The target is a BFN domain-containing protein from a Planctomycetota bacterium, and the sequence used here may be just one domain of it. The site spans a strand, parts of helices and the neighbouring loops, and the binder is a nanobody.

Target sequence: MSRTLAHVTKLVQVDGHSHQLLHISEVDGERTLEVMIERNALIAIRSALVGEKNTRPITSDLCTSIIHGLNGTVHETEIHHFDNGTYFAELRLSDSSGKAISIDCRPSDAIAVCLQVNAPIYISETVWDKV

Starting nanobody: QVQLVESGGALVQPGGSLRLSCAASGFTFKYYVMRWYRQAPGKEREWVAGMSSFGDFTSYEDSVKGRFTISRDDARNTVYLQMNSLKPEDTAVYYCNVYRGRDYWGQGTQVTVSS

All structures and outcomes here come from a structural model, so they are plausible predictions that no experiment has checked. Residues are numbered sequentially along each chain, not by an antibody scheme. Each design is made from, and compared with, the reference: the best design so far, initially the starting nanobody.

Problem. What follows from arginine in place of Lys30 in CDR1, together with serine in place of Asp56 in CDR2?

Solution. The design ranks better and becomes the reference. Lys30 has no steady target contact, whereas Arg30 forms a salt bridge with target Asp28. Position 56 only grazes target His7, Val8 and Thr9, before and after. The bridge is a plausible cause, but neither substitution is tested alone.

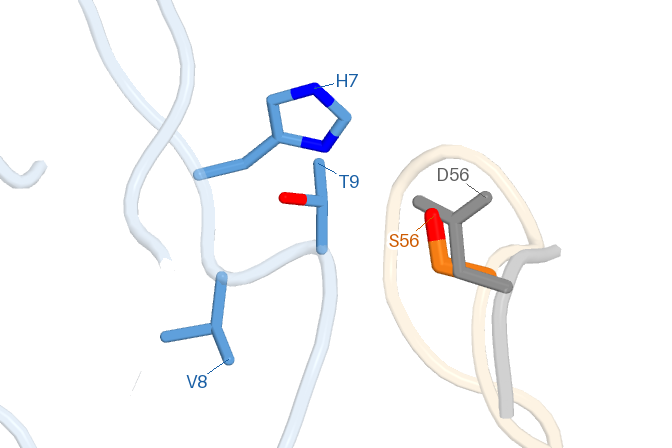
Serine in place of Asp56 beside target His7, Val8 and Thr9, with the old side chain gray, the new orange and the target blue. Throughout, dashed lines are the polar contacts of just the one model drawn; only those that persist from model to model count as bonds in the text.

Problem. How does tyrosine in place of Phe54, in CDR2, fare?

Solution. It ranks far worse. Phe54 rests against target His7 and Val27, while the tyrosine design cannot be placed reliably. The added hydroxyl may lack room or a polar partner.

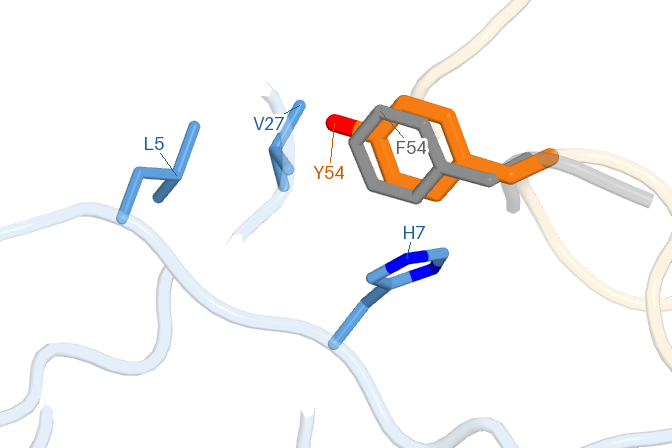
Tyrosine in place of Phe54, near target Leu5, His7 and Val27.

Problem. What about arginine in place of Phe57, also in CDR2?

Solution. Predicted affinity is much lower. Phe57 lies across the target strand from Val8 to Leu11 and reaches helical Leu49. With arginine, the model finds no dependable binding arrangement. A flexible, charged chain is probably a poor replacement for a broad nonpolar ring here.

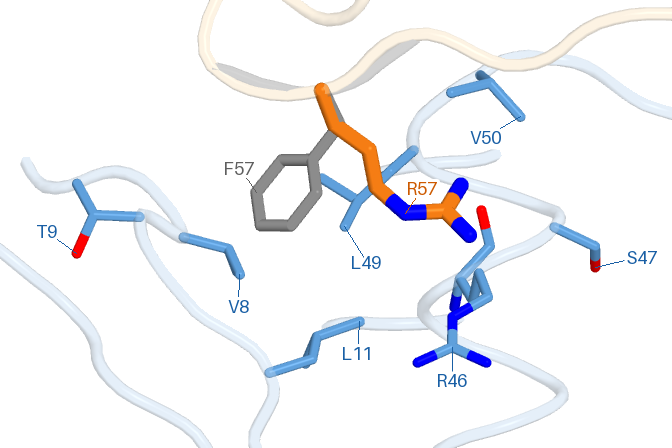
Arginine in place of Phe57, laid onto the reference pose, with target Val8, Thr9, Leu11 and Leu49.

Problem. What does asparagine in place of Ser56 do in CDR2?

Solution. The design comes out behind in the prediction. Serine only brushes the target strand, while asparagine makes a hydrogen bond to the backbone of target Val8. That gain does not explain the result, though a new hydrogen bond need not repay the cost of shedding water.

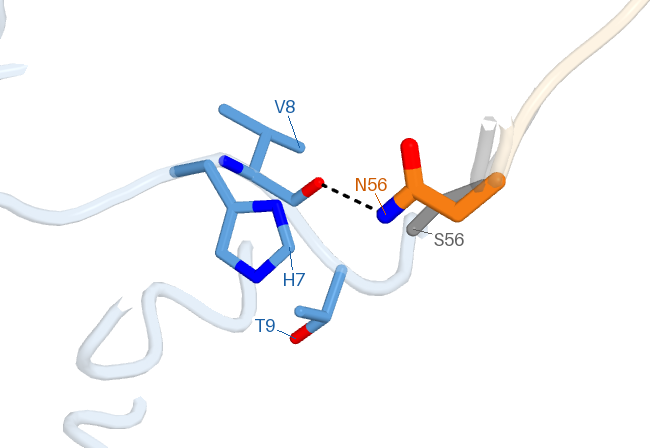
Asparagine in place of Ser56, beside target His7, Val8 and Thr9.

Problem. Where does aspartate in place of Phe54 rank?

Solution. It is far inferior by the score, and its pose is uncertain. Aspartate removes the ring that meets target His7 and Val27 and adds a charge. Taken with the tyrosine result, this suggests a preference for a nonpolar side chain.

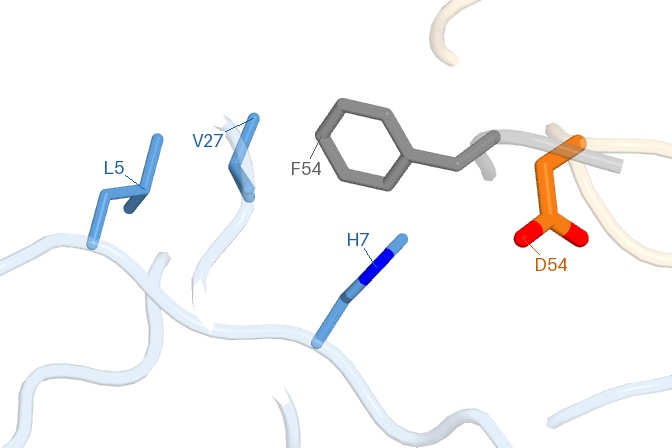
Aspartate in place of Phe54, near target Leu5, His7 and Val27.

Problem. In CDR3, what is the effect of phenylalanine in place of Tyr99?

Solution. The design ranks far worse. Both residues pack against target Val117 and make a backbone hydrogen bond to target Asn118. The hydroxyl appears to matter, but the contacts do not show why.

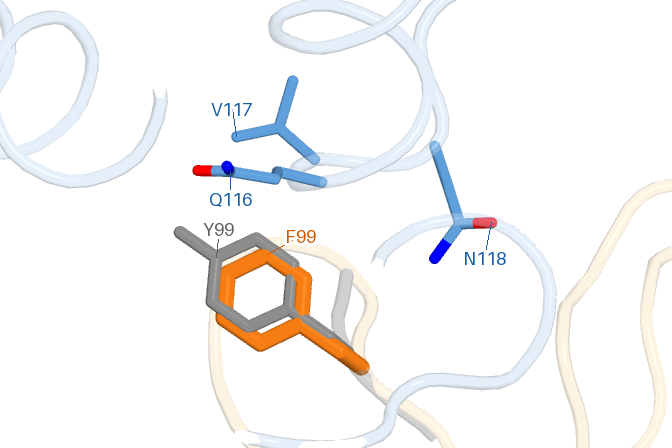
Phenylalanine in place of Tyr99, with target Gln116, Val117 and Asn118.

Problem. How does valine in place of Tyr99 compare with the reference?

Solution. Its predicted affinity is lower. The backbone hydrogen bond to target Asn118 survives, but packing against target Val117 is lost, presumably because valine is too short.

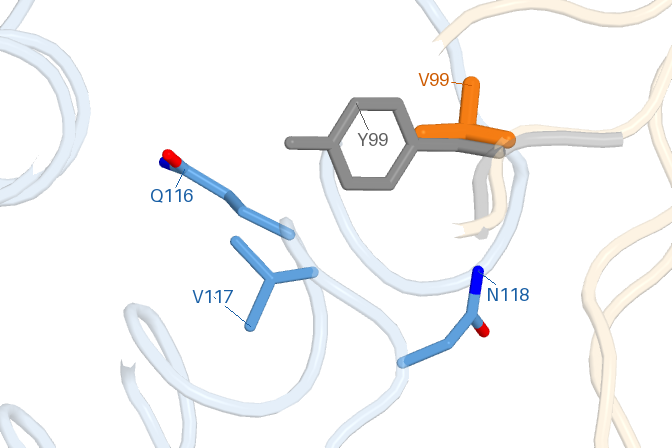
Valine in place of Tyr99, with target Gln116, Val117 and Asn118.

Problem. What happens with phenylalanine in place of Arg30 in CDR1?

Solution. This design comes out far behind in the prediction and has no reliable pose. A neutral ring cannot form the salt bridge with target Asp28, which supports the inference that the bridge is useful.

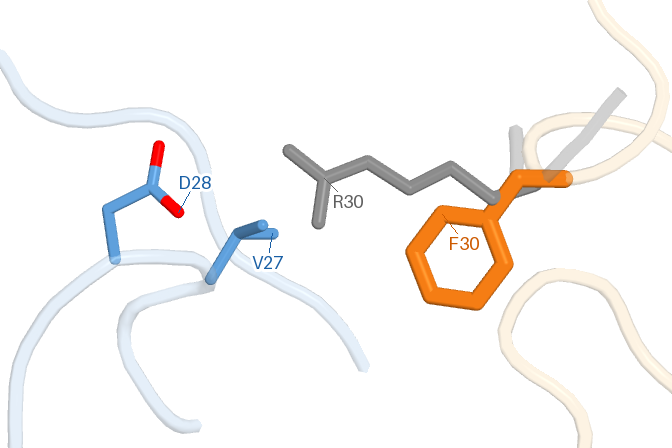
Phenylalanine in place of Arg30, near target Val27 and Asp28.

Problem. What results from leucine in place of Phe57 and glycine in place of Ser59, both in CDR2?

Solution. The pair ranks far worse. Leucine keeps the contact with target Leu49 but loses the strand from Val8 to Leu11. Ser59 packs against target Val50 and hydrogen-bonds to target Glu52, whereas glycine only skims target Arg46 and Val50.

Elsewhere, binder Val33 loses target Val50, and binder Arg35 loses its hydrogen bond to the backbone of target Gly51. The binder's framework Trp47 gains packing against both target residues and a hydrogen bond to the Val50 backbone. The losses seem to outweigh these gains, though neither substitution can be singled out.

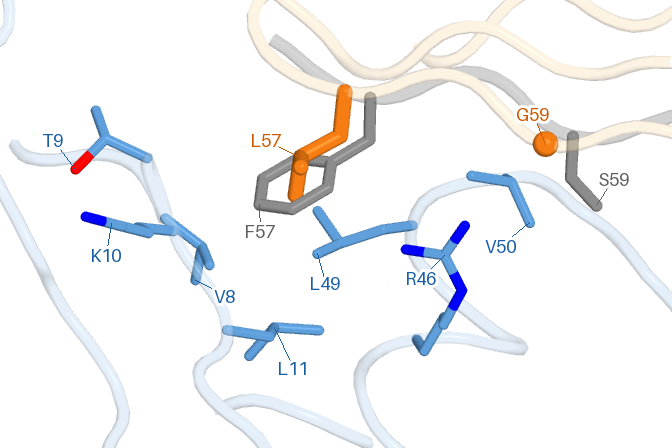
Leucine in place of Phe57 and glycine in place of Ser59, with target Val8 to Leu11, Arg46, Leu49 and Val50.

Problem. Suppose CDR2 has arginine in place of Ser52 and leucine in place of Phe57. What changes?

Solution. Predicted affinity is far lower, and the binder's placement becomes doubtful. In the reference, Ser52 and Phe57 both touch target Leu49. Arginine may crowd that spot while leucine covers less of the strand, but their effects cannot be separated.

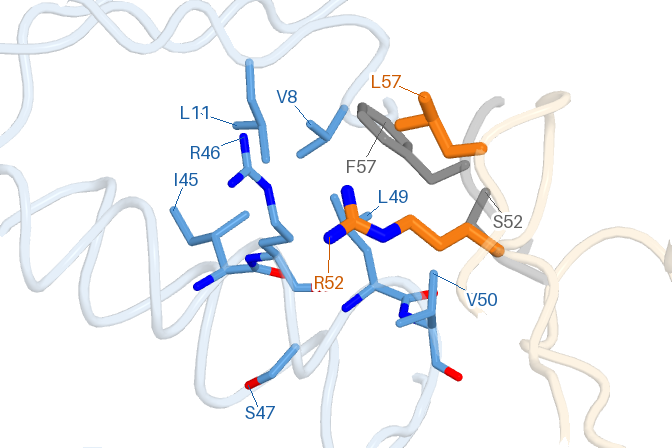
Arginine in place of Ser52 and leucine in place of Phe57, laid onto the reference pose, with target Val8, Leu11 and Leu49.

Problem. How does isoleucine in place of Tyr99 fare in CDR3?

Solution. It ranks far worse. Without a dependable pose, the fate of the contacts with target Val117 and Asn118 is unknown. Nonpolar bulk alone seems unable to replace tyrosine, and the contacts leave unexplained why valine costs less than isoleucine or phenylalanine.

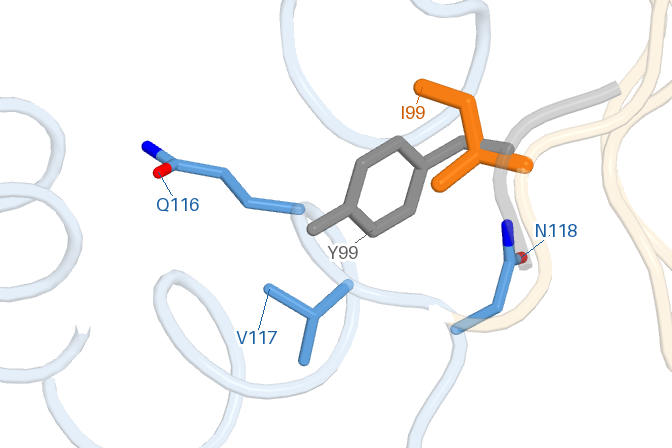
Isoleucine in place of Tyr99, with target Gln116, Val117 and Asn118.

Problem. What does lysine in place of Arg35 do in CDR1?

Solution. The design comes out far ahead in the prediction and is the new reference. Lysine keeps the packing against target Gly51 but lacks arginine's hydrogen bond to its backbone. Binder Ser59 also loses its hydrogen bond to target Glu52. These losses do not account for the gain; perhaps the slimmer side chain fits the target loop more easily.

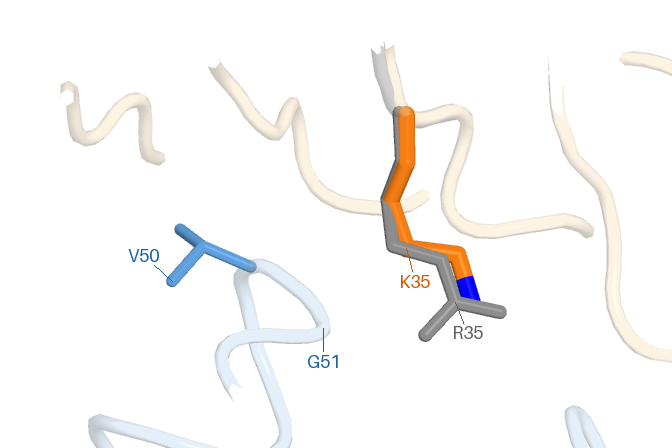
Lysine in place of Arg35, beside target Val50 and Gly51.

Problem. What is the effect of isoleucine in place of Val33, also in CDR1?

Solution. Predicted affinity is higher, and this design takes over as the reference. Both residues sit against target Leu49 and Val50 and make a backbone hydrogen bond to target Asn118. The partners are unchanged, but the extra carbon may fill this hydrophobic patch more fully.

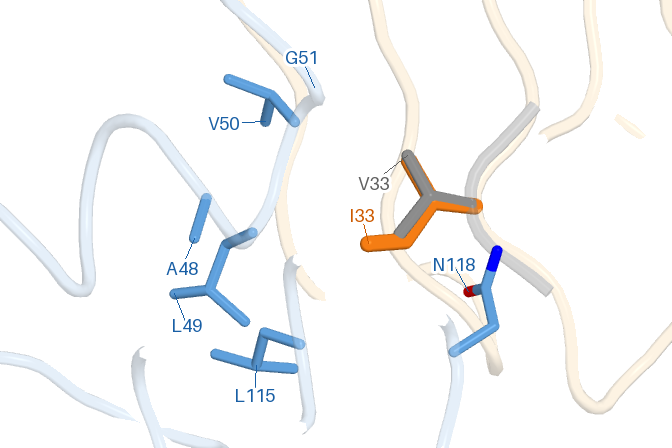
Isoleucine in place of Val33, with target Leu49, Val50, Leu115 and Asn118.

Problem. Where does a design rank with leucine in place of Ile33 in CDR1 and threonine in place of Ser59 in CDR2?

Solution. It is far inferior by the score, with no trustworthy pose. In the reference, Ile33 meets target Leu49 and Val50, and Ser59 also meets Val50. Moving one side chain's branch and adding a methyl to the other could disturb a close fit, and either or both may be responsible.

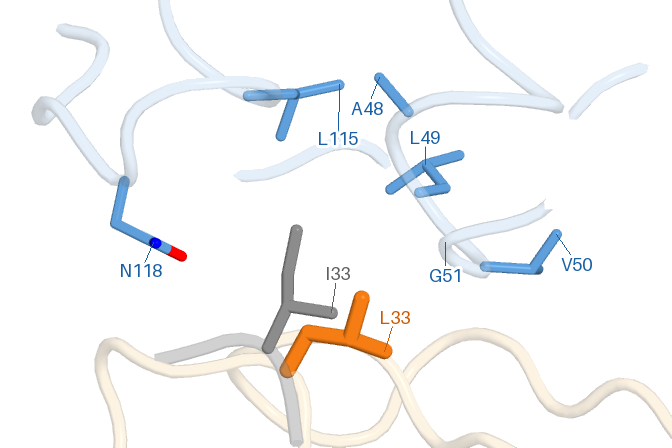
Leucine in place of Ile33, with target Leu49, Val50, Leu115 and Asn118.

Problem. What follows from asparagine in place of Ser52 and methionine in place of Ser59 in CDR2?

Solution. The prediction puts this pair far behind, and the model cannot settle on a placement. The serines lie against target Leu49 and Val50, respectively. Larger side chains may not fit there, although neither substitution is isolated.

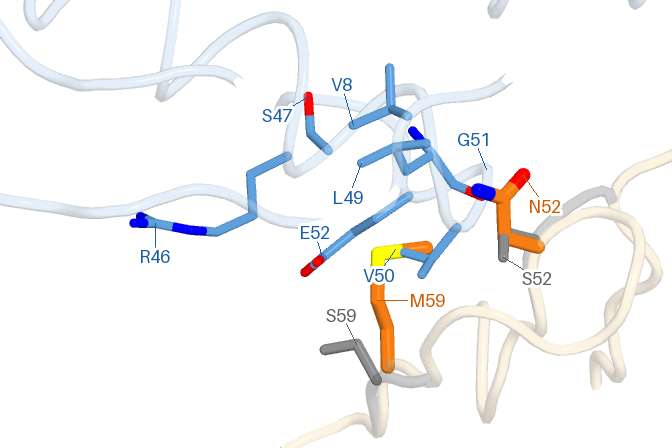
Asparagine in place of Ser52 and methionine in place of Ser59, laid onto the reference pose, with target Leu49, Val50 and Glu52.

Problem. With Ile33 now present, what does arginine in place of Lys35 do?

Solution. It ranks worse, so lysine stays. Both residues pack against target Gly51, and arginine regains the hydrogen bond to its backbone. However, binder Trp47 loses a hydrogen bond to the backbone of target Val50 that the current reference has. Lysine is preferred with either valine or isoleucine at 33, possibly because the bulkier arginine hinders the fit nearby.

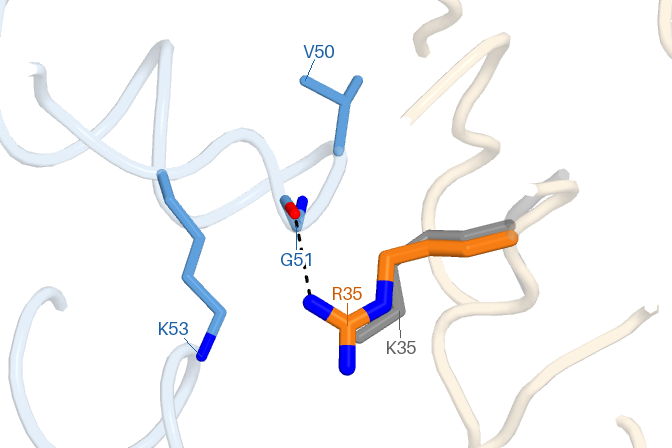
Arginine in place of Lys35, near target Val50, Gly51 and Lys53.

The best design overall has arginine in place of Lys30, isoleucine in place of Val33, lysine in place of Arg35 and serine in place of Asp56. It ranks far better than the start, and its interface is predicted with confidence.

Final nanobody: QVQLVESGGALVQPGGSLRLSCAASGFTFRYYIMKWYRQAPGKEREWVAGMSSFGSFTSYEDSVKGRFTISRDDARNTVYLQMNSLKPEDTAVYYCNVYRGRDYWGQGTQVTVSS

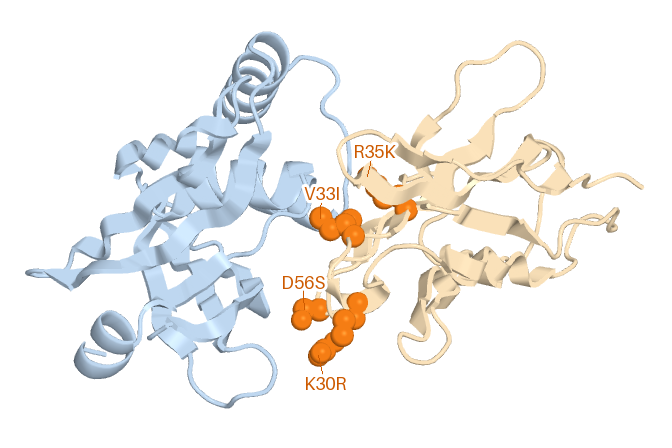
The final complex, with the target pale blue, the binder pale orange and the side chains that differ from the start as orange spheres.

For this target, the predictions favor a binder that surrounds the hydrophobic Leu49 and Val50 with its own Ile33, Trp47 and Phe57, alongside small serines at 52 and 59. Aromatic side chains extend the interface: binder Phe57 covers the target strand, Phe54 meets target His7 and Val27, and Tyr99 meets target Val117. Binder Tyr31 and Tyr32 touch target Leu5 and Asn118, respectively, but are never varied. Among the binder's polar residues, the predictions favor arginine at 30 opposite target Asp28, lysine at 35 against target Gly51, and serine over asparagine at 56.

They disfavor added polarity at binder position 54, arginine at 57, and nonpolar replacements for Arg30 or Tyr99. Enlarging the serines at 52 and 59 also looks unfavorable, though that evidence comes only from paired substitutions. An extra hydrogen bond is not reason enough to choose a side chain: at both 35 and 56, the residue that makes one to the target backbone ranks worse.